A phenylalanine near the end of the target chain lies on a strand that the binder approaches with both its N-terminal loop and its helices. The target is a DUF424 family protein from a Thermoplasmata archaeon, possibly a single domain of it, and the design is an 81-residue minibinder.

Target sequence: MIYVKVHKRQGHICAAACDEELLGETLEEEPYCVTIKNEFFGGELVDDEDKATSALFQRSSSLNLFGERAVALAIEAGCIDPDNVVRIKGVPHAQMFAI

Starting binder: SRRRHNYTPAELKEVMEKNAKELKKILGSEKNYEKVAKVLIEGPDAQAEALEELGEEDEEAEEFFEAMKKILERVAEELEQ

Modelled complex:
Amino acid sequence: MIYVKVHKRQGHICAAACDEELLGETLEEEPYCVTIKNEFFGGELVDDEDKATSALFQRSSSLNLFGERAVALAIEAGCIDPDNVVRIKGVPHAQMFAI
Amino acid sequence: SRRRHNYTPAELKEVMEKNAKELKKILGSEKNYEKVAKVLIEGPDAQAEALEELGEEDEEAEEFFEAMKKILERVAEELEQ
């Protein structure tokens, strides 16, 4: 399961998604220090292969993604190049902008 | 825009810092450059803060997204020759 939260501003859809177990975690590994906050990521809990979420990612103006399952869904949706995924304490992270 | 920009924070940081003077001139705003740089480079905390602020002022939101678009287009020119 993954968390998915939609933020909409001025017609732009910004989707934040993370693997279920990552919500609330802090990942600290120089140069990164990031907290996967409930306020930004804590939306709807969906299946790792949810097609509605795949479609959401494809129409989003931005993506912010943490975890193997959330990142894999976005790669499958064609939004993320696997070569552009970074790892923070072993946790994959990717972002995309389509503005 | 249909173009997807899937750059790492390190790639974005390198190009934006190298071209900061040019980008500030293109935008006509150091403030908007700094806001976009935080969002693109510093991760979800900066993105959350920026989105929260934008939800309250429509004119600033338009400026922010336009600045982001211009920066990403310039980054794409540098990285994707």

That phenylalanine is the target's Phe97. Each step makes substitutions in the parent sequence, the best binder so far, and is compared with it. Every structure here, and every gain, loss or tie, is estimated by computation rather than measured.

## Step 1: positions 5 and 12

The binder's His5 rests against target Phe97 and pairs with its backbone, while Leu12 grazes target Gln95. What do H5Q and L12Q do?

They are predicted to weaken binding, so the parent stays. Gln5 keeps the backbone hydrogen bond but leans toward target Ile99, and Gln12 makes only glancing contact. Polar amides may be poor company for the Phe97 ring.

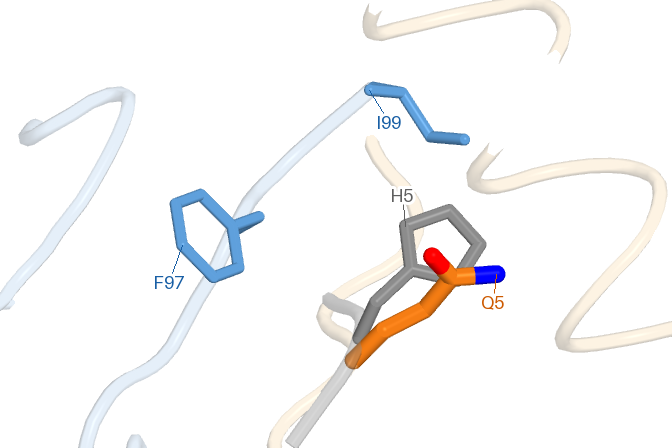
H5Q beside target Phe97 and Ile99, with the old side chain gray, the new one orange and target residues blue. These views use one predicted model apiece and draw its polar contacts as dashes; the text counts only contacts that most of the models share.

## Step 2: positions 47 and 65

Binder Gln47 touches target Phe40 and hydrogen-bonds to Asn64 and Gln95; binder Phe65 meets target Arg9, His12 and Ile99. How do Q47W and F65Y fare?

Predicted binding weakens, and both are dropped. Trp47 lies against Phe40 and Phe97 without the hydrogen bonds, and Tyr65 loses Arg9. Aromatic bulk may not replace a well-placed amide.

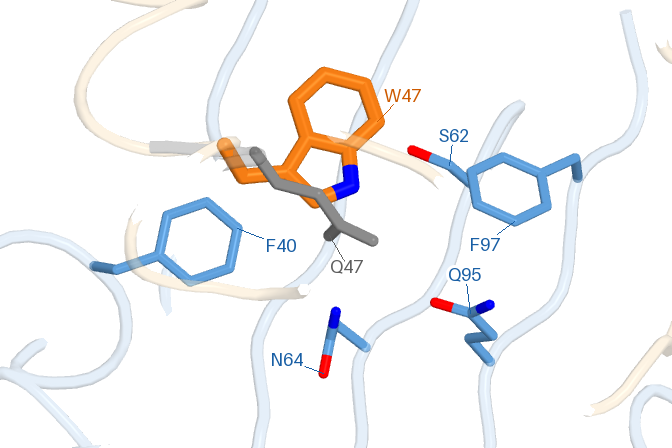
Q47W with target Phe40, Asn64, Gln95 and Phe97.

## Step 3: positions 4 and 51

Binder Arg4 bonds to the target's Gln58 backbone and lies along Cys79 and Met96. Binder Leu51 nestles among target His7, Arg9, Cys14 and Phe40. What follows from R4K and L51Y?

The pair is predicted to weaken binding and is set aside. Lys4 bonds to the target's Gly78 backbone instead. Tyr51 reaches target Ser62 but gives up side-chain contact with His7 and Arg9, suggesting an awkward fit.

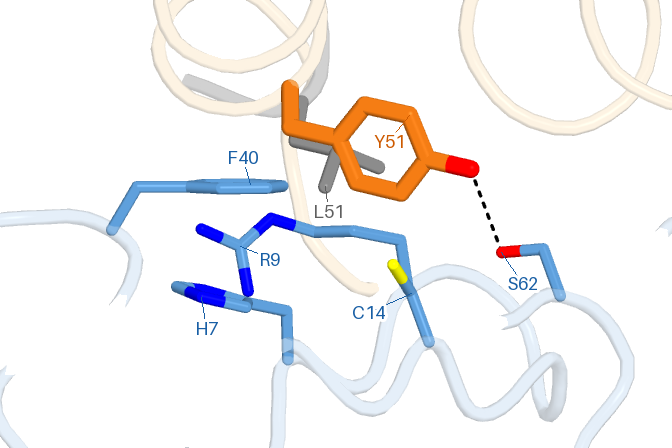
L51Y with target His7, Arg9, Cys14, Phe40 and Ser62.

## Step 4: positions 1 and 52

Binder Ser1 has no lasting contact, and Glu52 only brushes target Arg9. Do S1V and E52D matter?

They do: the model expects weaker binding, and the parent stands. Val1 stays free, while Asp52 forms a salt bridge with Arg9. Binder Gln47 loses its bond to target Gln95, but the contacts offer no clear explanation.

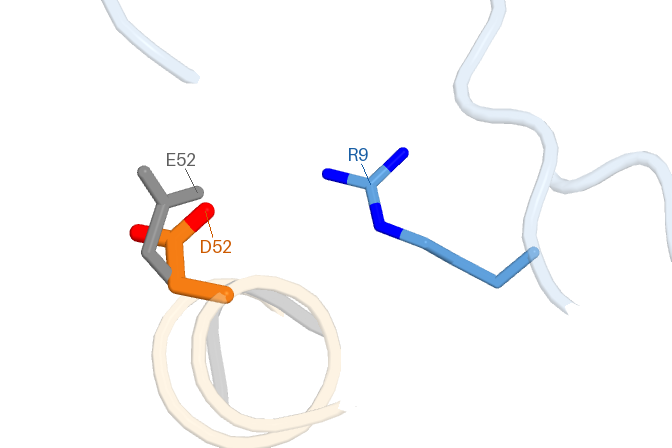
E52D beside target Arg9.

## Step 5: positions 11 and 69

Binder Glu11 skims target Asn84, and Lys69 leans on target Ile99. What comes of E11Q and K69R?

Together they are predicted to strengthen binding, giving a new parent sequence. Both keep their contacts, while binder Gln47 swaps target Gln95 for Ser62. Removing a negative charge in the vicinity of target Asp81 might help, though the contacts leave the cause open.

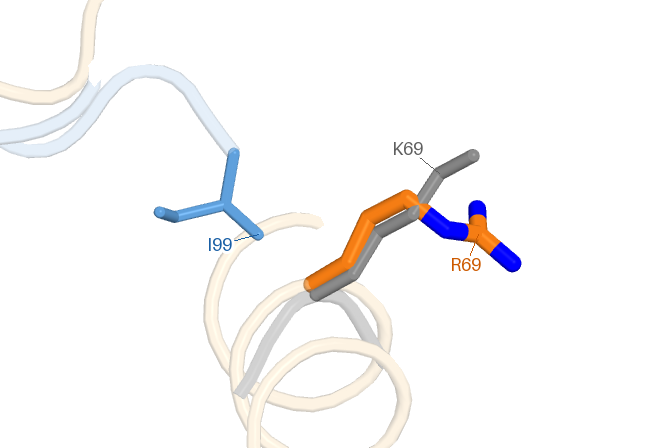
K69R beside target Ile99.

## Step 6: positions 51 and 55

Binder Leu51 sits among target His7, Arg9, Cys14 and Phe40, and Gly55 lies just within reach of Arg9. How does the target receive L51D and G55N?

With weaker predicted binding, so neither is kept. Asn55 hydrogen-bonds to Arg9, but Asp51 retains only Arg9 of its former neighbours. A short, charged side chain probably leaves this patch poorly covered.

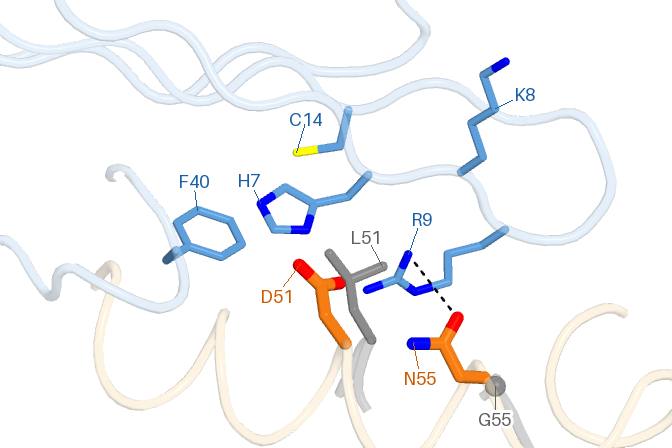
L51D and G55N with target His7, Arg9, Cys14 and Phe40.

## Step 7: positions 44 and 52

Binder Pro44 tucks against target Val34, Phe40, Phe41 and Phe66; Glu52 is at the fringe of target Arg9. What about P44F with E52D?

This combination is predicted to weaken binding and goes no further. Phe44 reaches target Tyr32, Ile88 and His93 but leaves Phe40 and Phe41, while Asp52 remains marginal. Proline's compact ring may suit this hydrophobic cluster better.

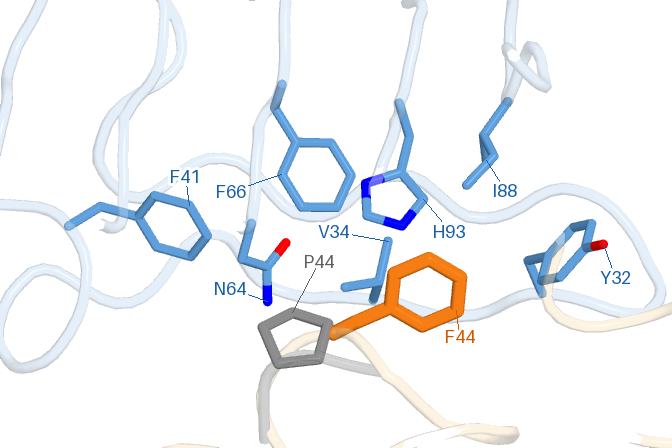
P44F with target Tyr32, Val34, Phe41, Phe66, Ile88 and His93.

## Step 8: positions 12, 45, 48 and 58

In the binder, Leu12 grazes target Gln95, Asp45 forms a salt bridge with target Lys37, Ala48 touches target Phe40, and Asp58 bonds to target Gln10. Where do L12Y, D45N, A48L and D58E lead?

To stronger predicted binding, and all four join the parent sequence. Tyr12 settles against Phe97, and Leu48 brings a larger side chain to Phe40. Asn45 still touches Lys37 without the salt bridge, and Glu58 loosens from Gln10. Covering the phenylalanines plausibly outweighs the lost polar bonds, though no single substitution can take the credit.

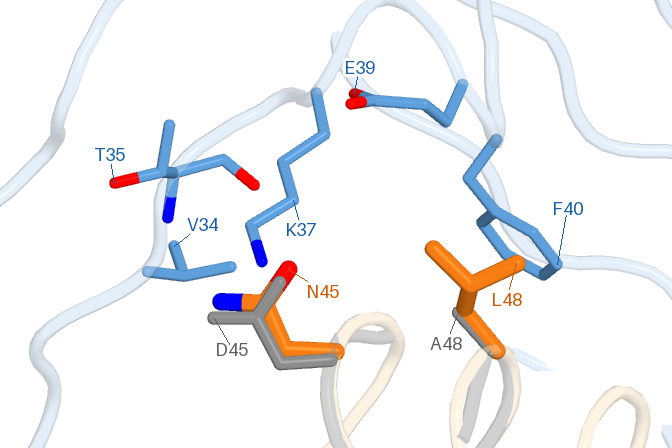
D45N and A48L with target Thr35, Lys37 and Phe40.

## Step 9: positions 2 and 68

Binder Arg2 lies along target Ala98 and Ile99, and Met68 against Phe97 and Ile99. What is the effect of R2Q and M68R?

They are predicted to weaken binding sharply and are discarded. Gln2 lets go of the target. Arg68 keeps Phe97 and bonds to target Ser61 but loses Ile99, as does binder Phe65. A charge probably sits badly in this nonpolar group.

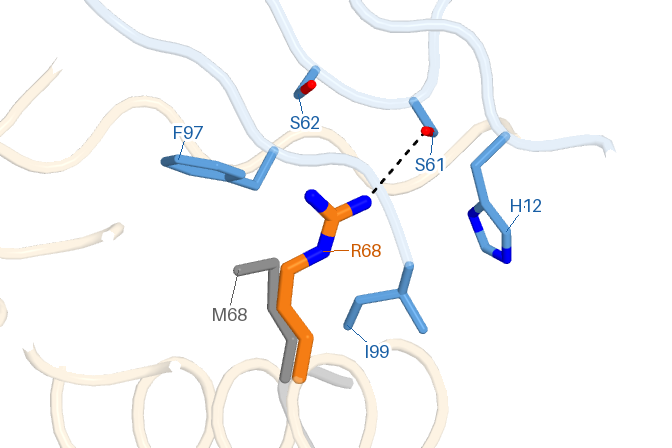
M68R with target Ser61, Phe97 and Ile99.

## Step 10: positions 54 and 60

Binder Leu54 hardly reaches target Arg9, and Glu60 has no steady partner. Do L54M and E60L change anything?

Yes, they are predicted to strengthen binding, and both are carried forward. Met54 lies against Arg9, while Leu60 stays out of contact. The binder's Gly55 backbone now bonds to Arg9, and Asn45 moves from target Lys37 to the Thr35 backbone. Flexible methionine may fit the arginine's long stem better.

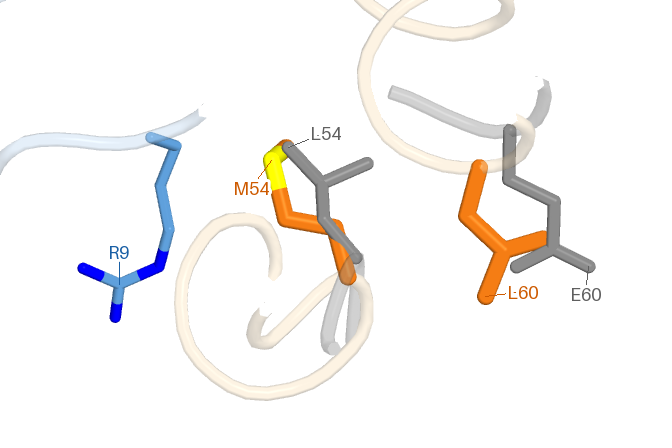
L54M beside target Arg9.

## Step 11: positions 4 and 48

Binder Arg4 now bonds to the backbones of target Gln58 and Gly78 and touches Cys79 and Met96; Leu48 covers target Phe40. What happens with R4T and L48A?

Binding is predicted to weaken, leaving the parent in place. Thr4 retains only Met96, although binder Arg2 picks up the Gln58 bond. Ala48 still touches Phe40. Lost reach at either position could be responsible.

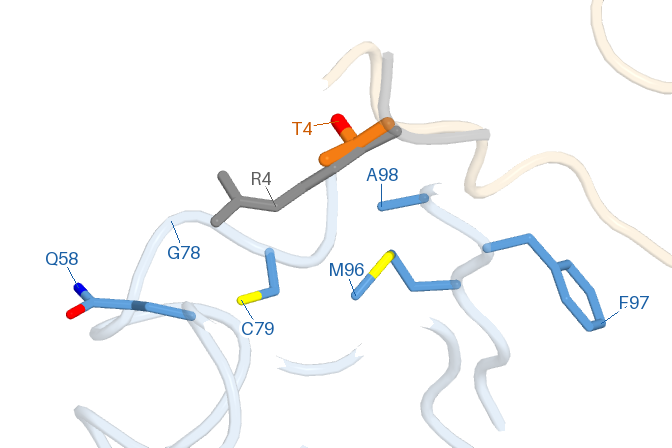
R4T with target Gln58, Gly78, Cys79 and Met96.

## Step 12: positions 16 and 21

Neither Met16 nor Lys21, in the binder's first helix, holds a target contact. What do M16L and K21E bring?

Predicted binding is about the same, and the parent is retained. The new residues also stay clear of the target, which probably explains why even a charge reversal passes unnoticed.

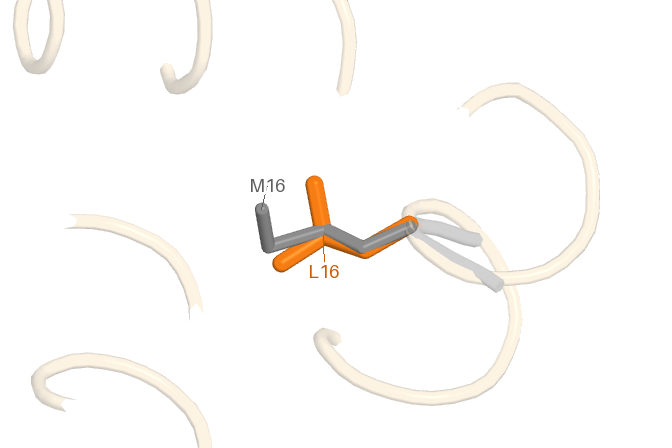
M16L, with no target residue close enough to draw.

## Step 13: positions 5 and 33

Binder His5 now meets target Phe97 only backbone to backbone, and Tyr33 makes no regular contact. How do H5Y and Y33F compare?

They leave predicted binding essentially unchanged and are not adopted. Tyr5 keeps the backbone bond, and Phe33 finds no partner. That bond survives histidine, glutamine and tyrosine alike, as one would expect of main-chain atoms.

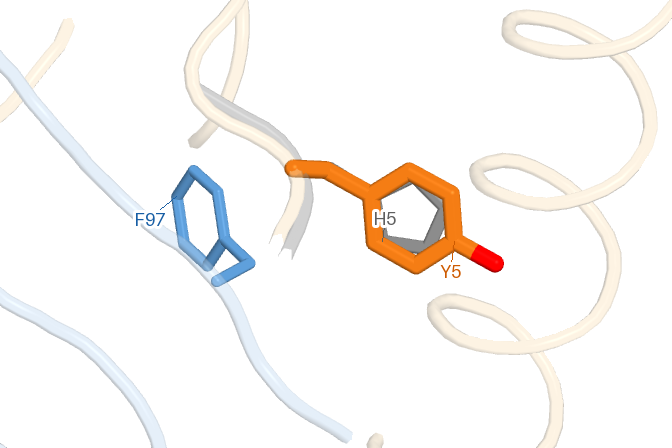
H5Y beside target Phe97.

## Step 14: positions 2 and 51

Binder Arg2 flanks target Ala98 and Ile99, while Leu51 touches target His7 and Arg9 and bonds to Arg9 through its backbone. What of R2H and L51N?

Weaker binding is predicted, so the parent continues. His2 preserves its contacts, but Asn51 loses His7, and binder Gln47 loses its bonds to target Ser62 and Asn64. Replacing leucine may unsettle the helix they share.

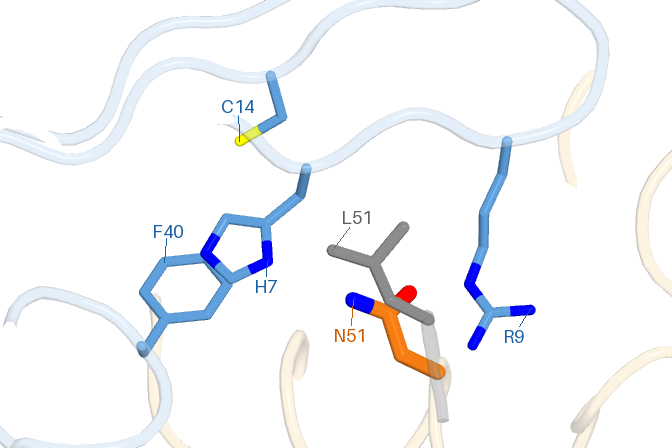
L51N with target His7, Arg9, Cys14 and Phe40.

## Step 15: positions 40 and 51

Binder Leu40 presses on target Phe97 and bonds through its backbone to Gln95; Leu51 adjoins target His7 and Arg9. How do L40Q and L51E turn out?

They are predicted to weaken binding greatly, and both are rejected. Gln40 keeps its contacts, but Glu51 drifts from His7 and Arg9 despite the arginine's opposite charge. Both sites probably prefer a nonpolar side chain.

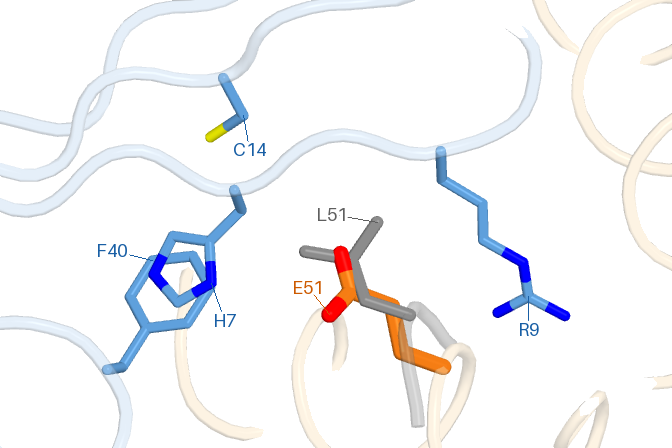
L51E with target His7, Arg9, Cys14 and Phe40.

## Step 16: positions 48 and 51

Binder Leu48 faces target Phe40, and Leu51 faces target His7 and Arg9. What if L48I and L51F are made together?

Predicted binding weakens steeply, and the leucines stay. Ile48 adds target Lys37, and Phe51 adds Cys14 and Phe40. Yet binder Met54 and Gly55 lose Arg9, and Asn45 loses target Thr35. The altered shapes may shift the helix, so being hydrophobic seems insufficient.

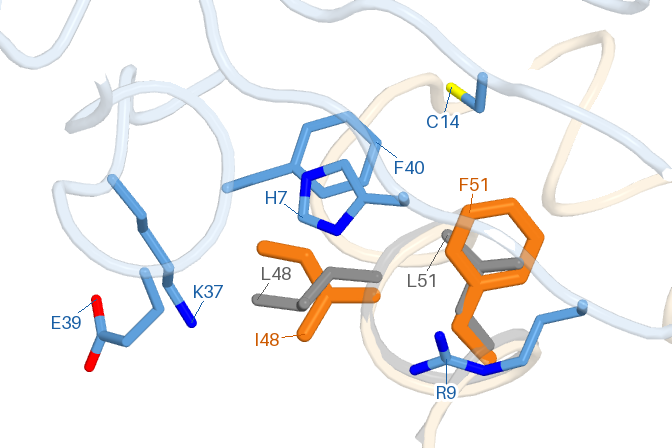
L51F and L48I with target His7, Arg9, Cys14, Lys37 and Phe40.

## Step 17: positions 11 and 61

Binder Gln11 skims target Asn84, and Ala61 sits against target Gln10. What results from Q11E and A61K?

The pair is predicted to weaken binding markedly and is left behind. Glu11 remains peripheral. Lys61 scarcely meets Gln10, binder Glu58 loses it, and Phe65 loses target Arg9. Lysine may crowd a close approach, though restoring the charge removed in step 5 could also contribute.

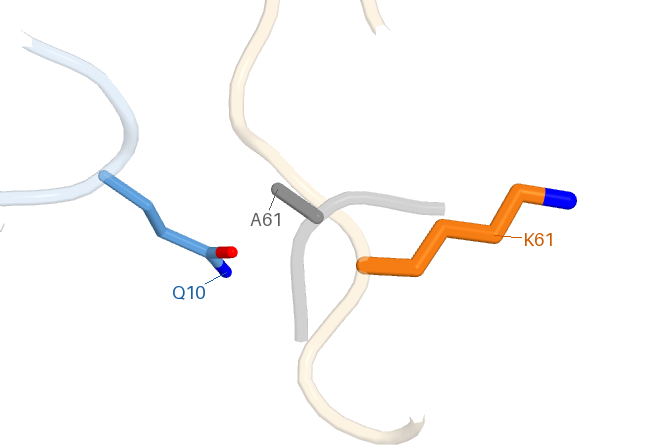
A61K beside target Gln10.

## Step 18: positions 47 and 52

Binder Gln47 touches target Phe40 and hydrogen-bonds to Ser62 and Asn64, with Glu52 loosely near target Arg9. How do Q47K and E52D perform?

Much weaker binding is predicted, and the parent holds. Lys47 trades those bonds for one to target Gln95, Asp52 bridges to Arg9, and binder Tyr12 leaves Phe97. Lysine can donate hydrogen bonds but cannot accept them, which may matter here, although Asp52 has accompanied predicted losses before.

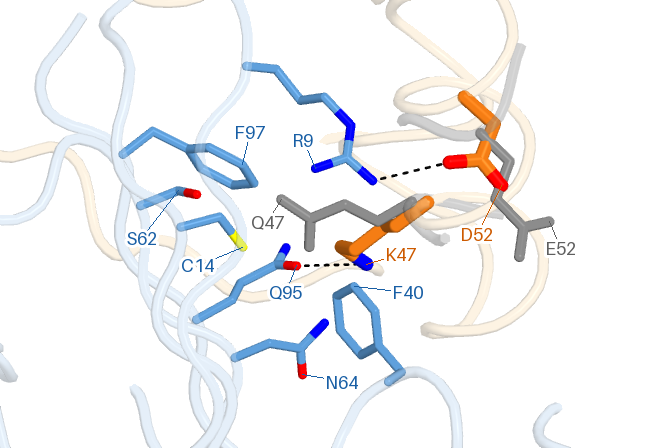
Q47K and E52D with target Arg9, Phe40, Ser62, Asn64 and Gln95.

## Step 19: positions 45 and 51

Binder Asn45 bonds to the target's Thr35 backbone, and Leu51 lies against target His7 and Arg9. What do N45M and L51A do?

They are predicted to weaken binding substantially, and neither is taken up. Met45 finds no stable contact, Ala51 hardly reaches Arg9, and binder Met54 loses Arg9 too. The helix probably gives up a hold near each end.

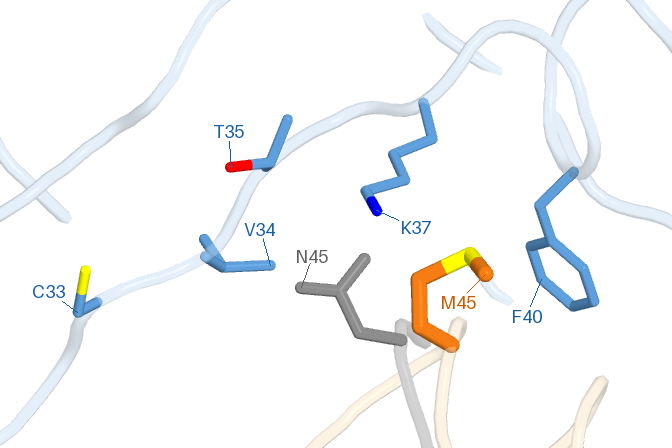
N45M with target Val34, Thr35, Lys37 and Phe40.

## The resulting binder

The best design is the parent sequence from step 10, carrying E11Q, L12Y, D45N, A48L, L54M, D58E, E60L and K69R. It is predicted to bind far more strongly than the start, and its modelled interface is a confident one.

Final binder: SRRRHNYTPAQYKEVMEKNAKELKKILGSEKNYEKVAKVLIEGPNAQLEALEEMGEEEELAEEFFEAMRKILERVAEELEQ

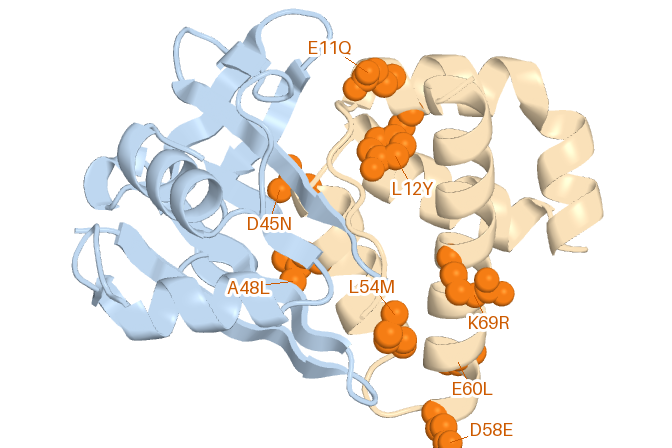
The final complex, with the target pale blue, the binder pale orange and side chains that differ from the start as orange spheres.

## What does this target want?

The predictions favor nonpolar cover for the target's phenylalanines. Binder Tyr12, Val39, Leu40, Met68 and Leu72 surround Phe97, while compact Pro44 and Leu48 meet Phe40. Around target Arg9 they favor Leu51, Met54 and Phe65, with small Ala61 beside target Gln10. Every replacement of Leu51, whether aromatic, polar, acidic or small, comes with weaker predicted binding, though always alongside another substitution.

The favored polar contacts run from binder Gln47 to target Ser62 and Asn64, from Asn45 to the Thr35 backbone, and from long Arg4 to the Gln58 and Gly78 backbones. Binder position 5 contributes its backbone and tolerates tyrosine, while Asn6 and Thr8 hold the target around Asn84.

The predictions argue against aromatic bulk at binder positions 44, 47 and 51, charges at 47, 51, 61 and 68, and aspartate at 52. Since substitutions always come in groups, these are inferences, but in these models a close fit appears to count for more than an added salt bridge.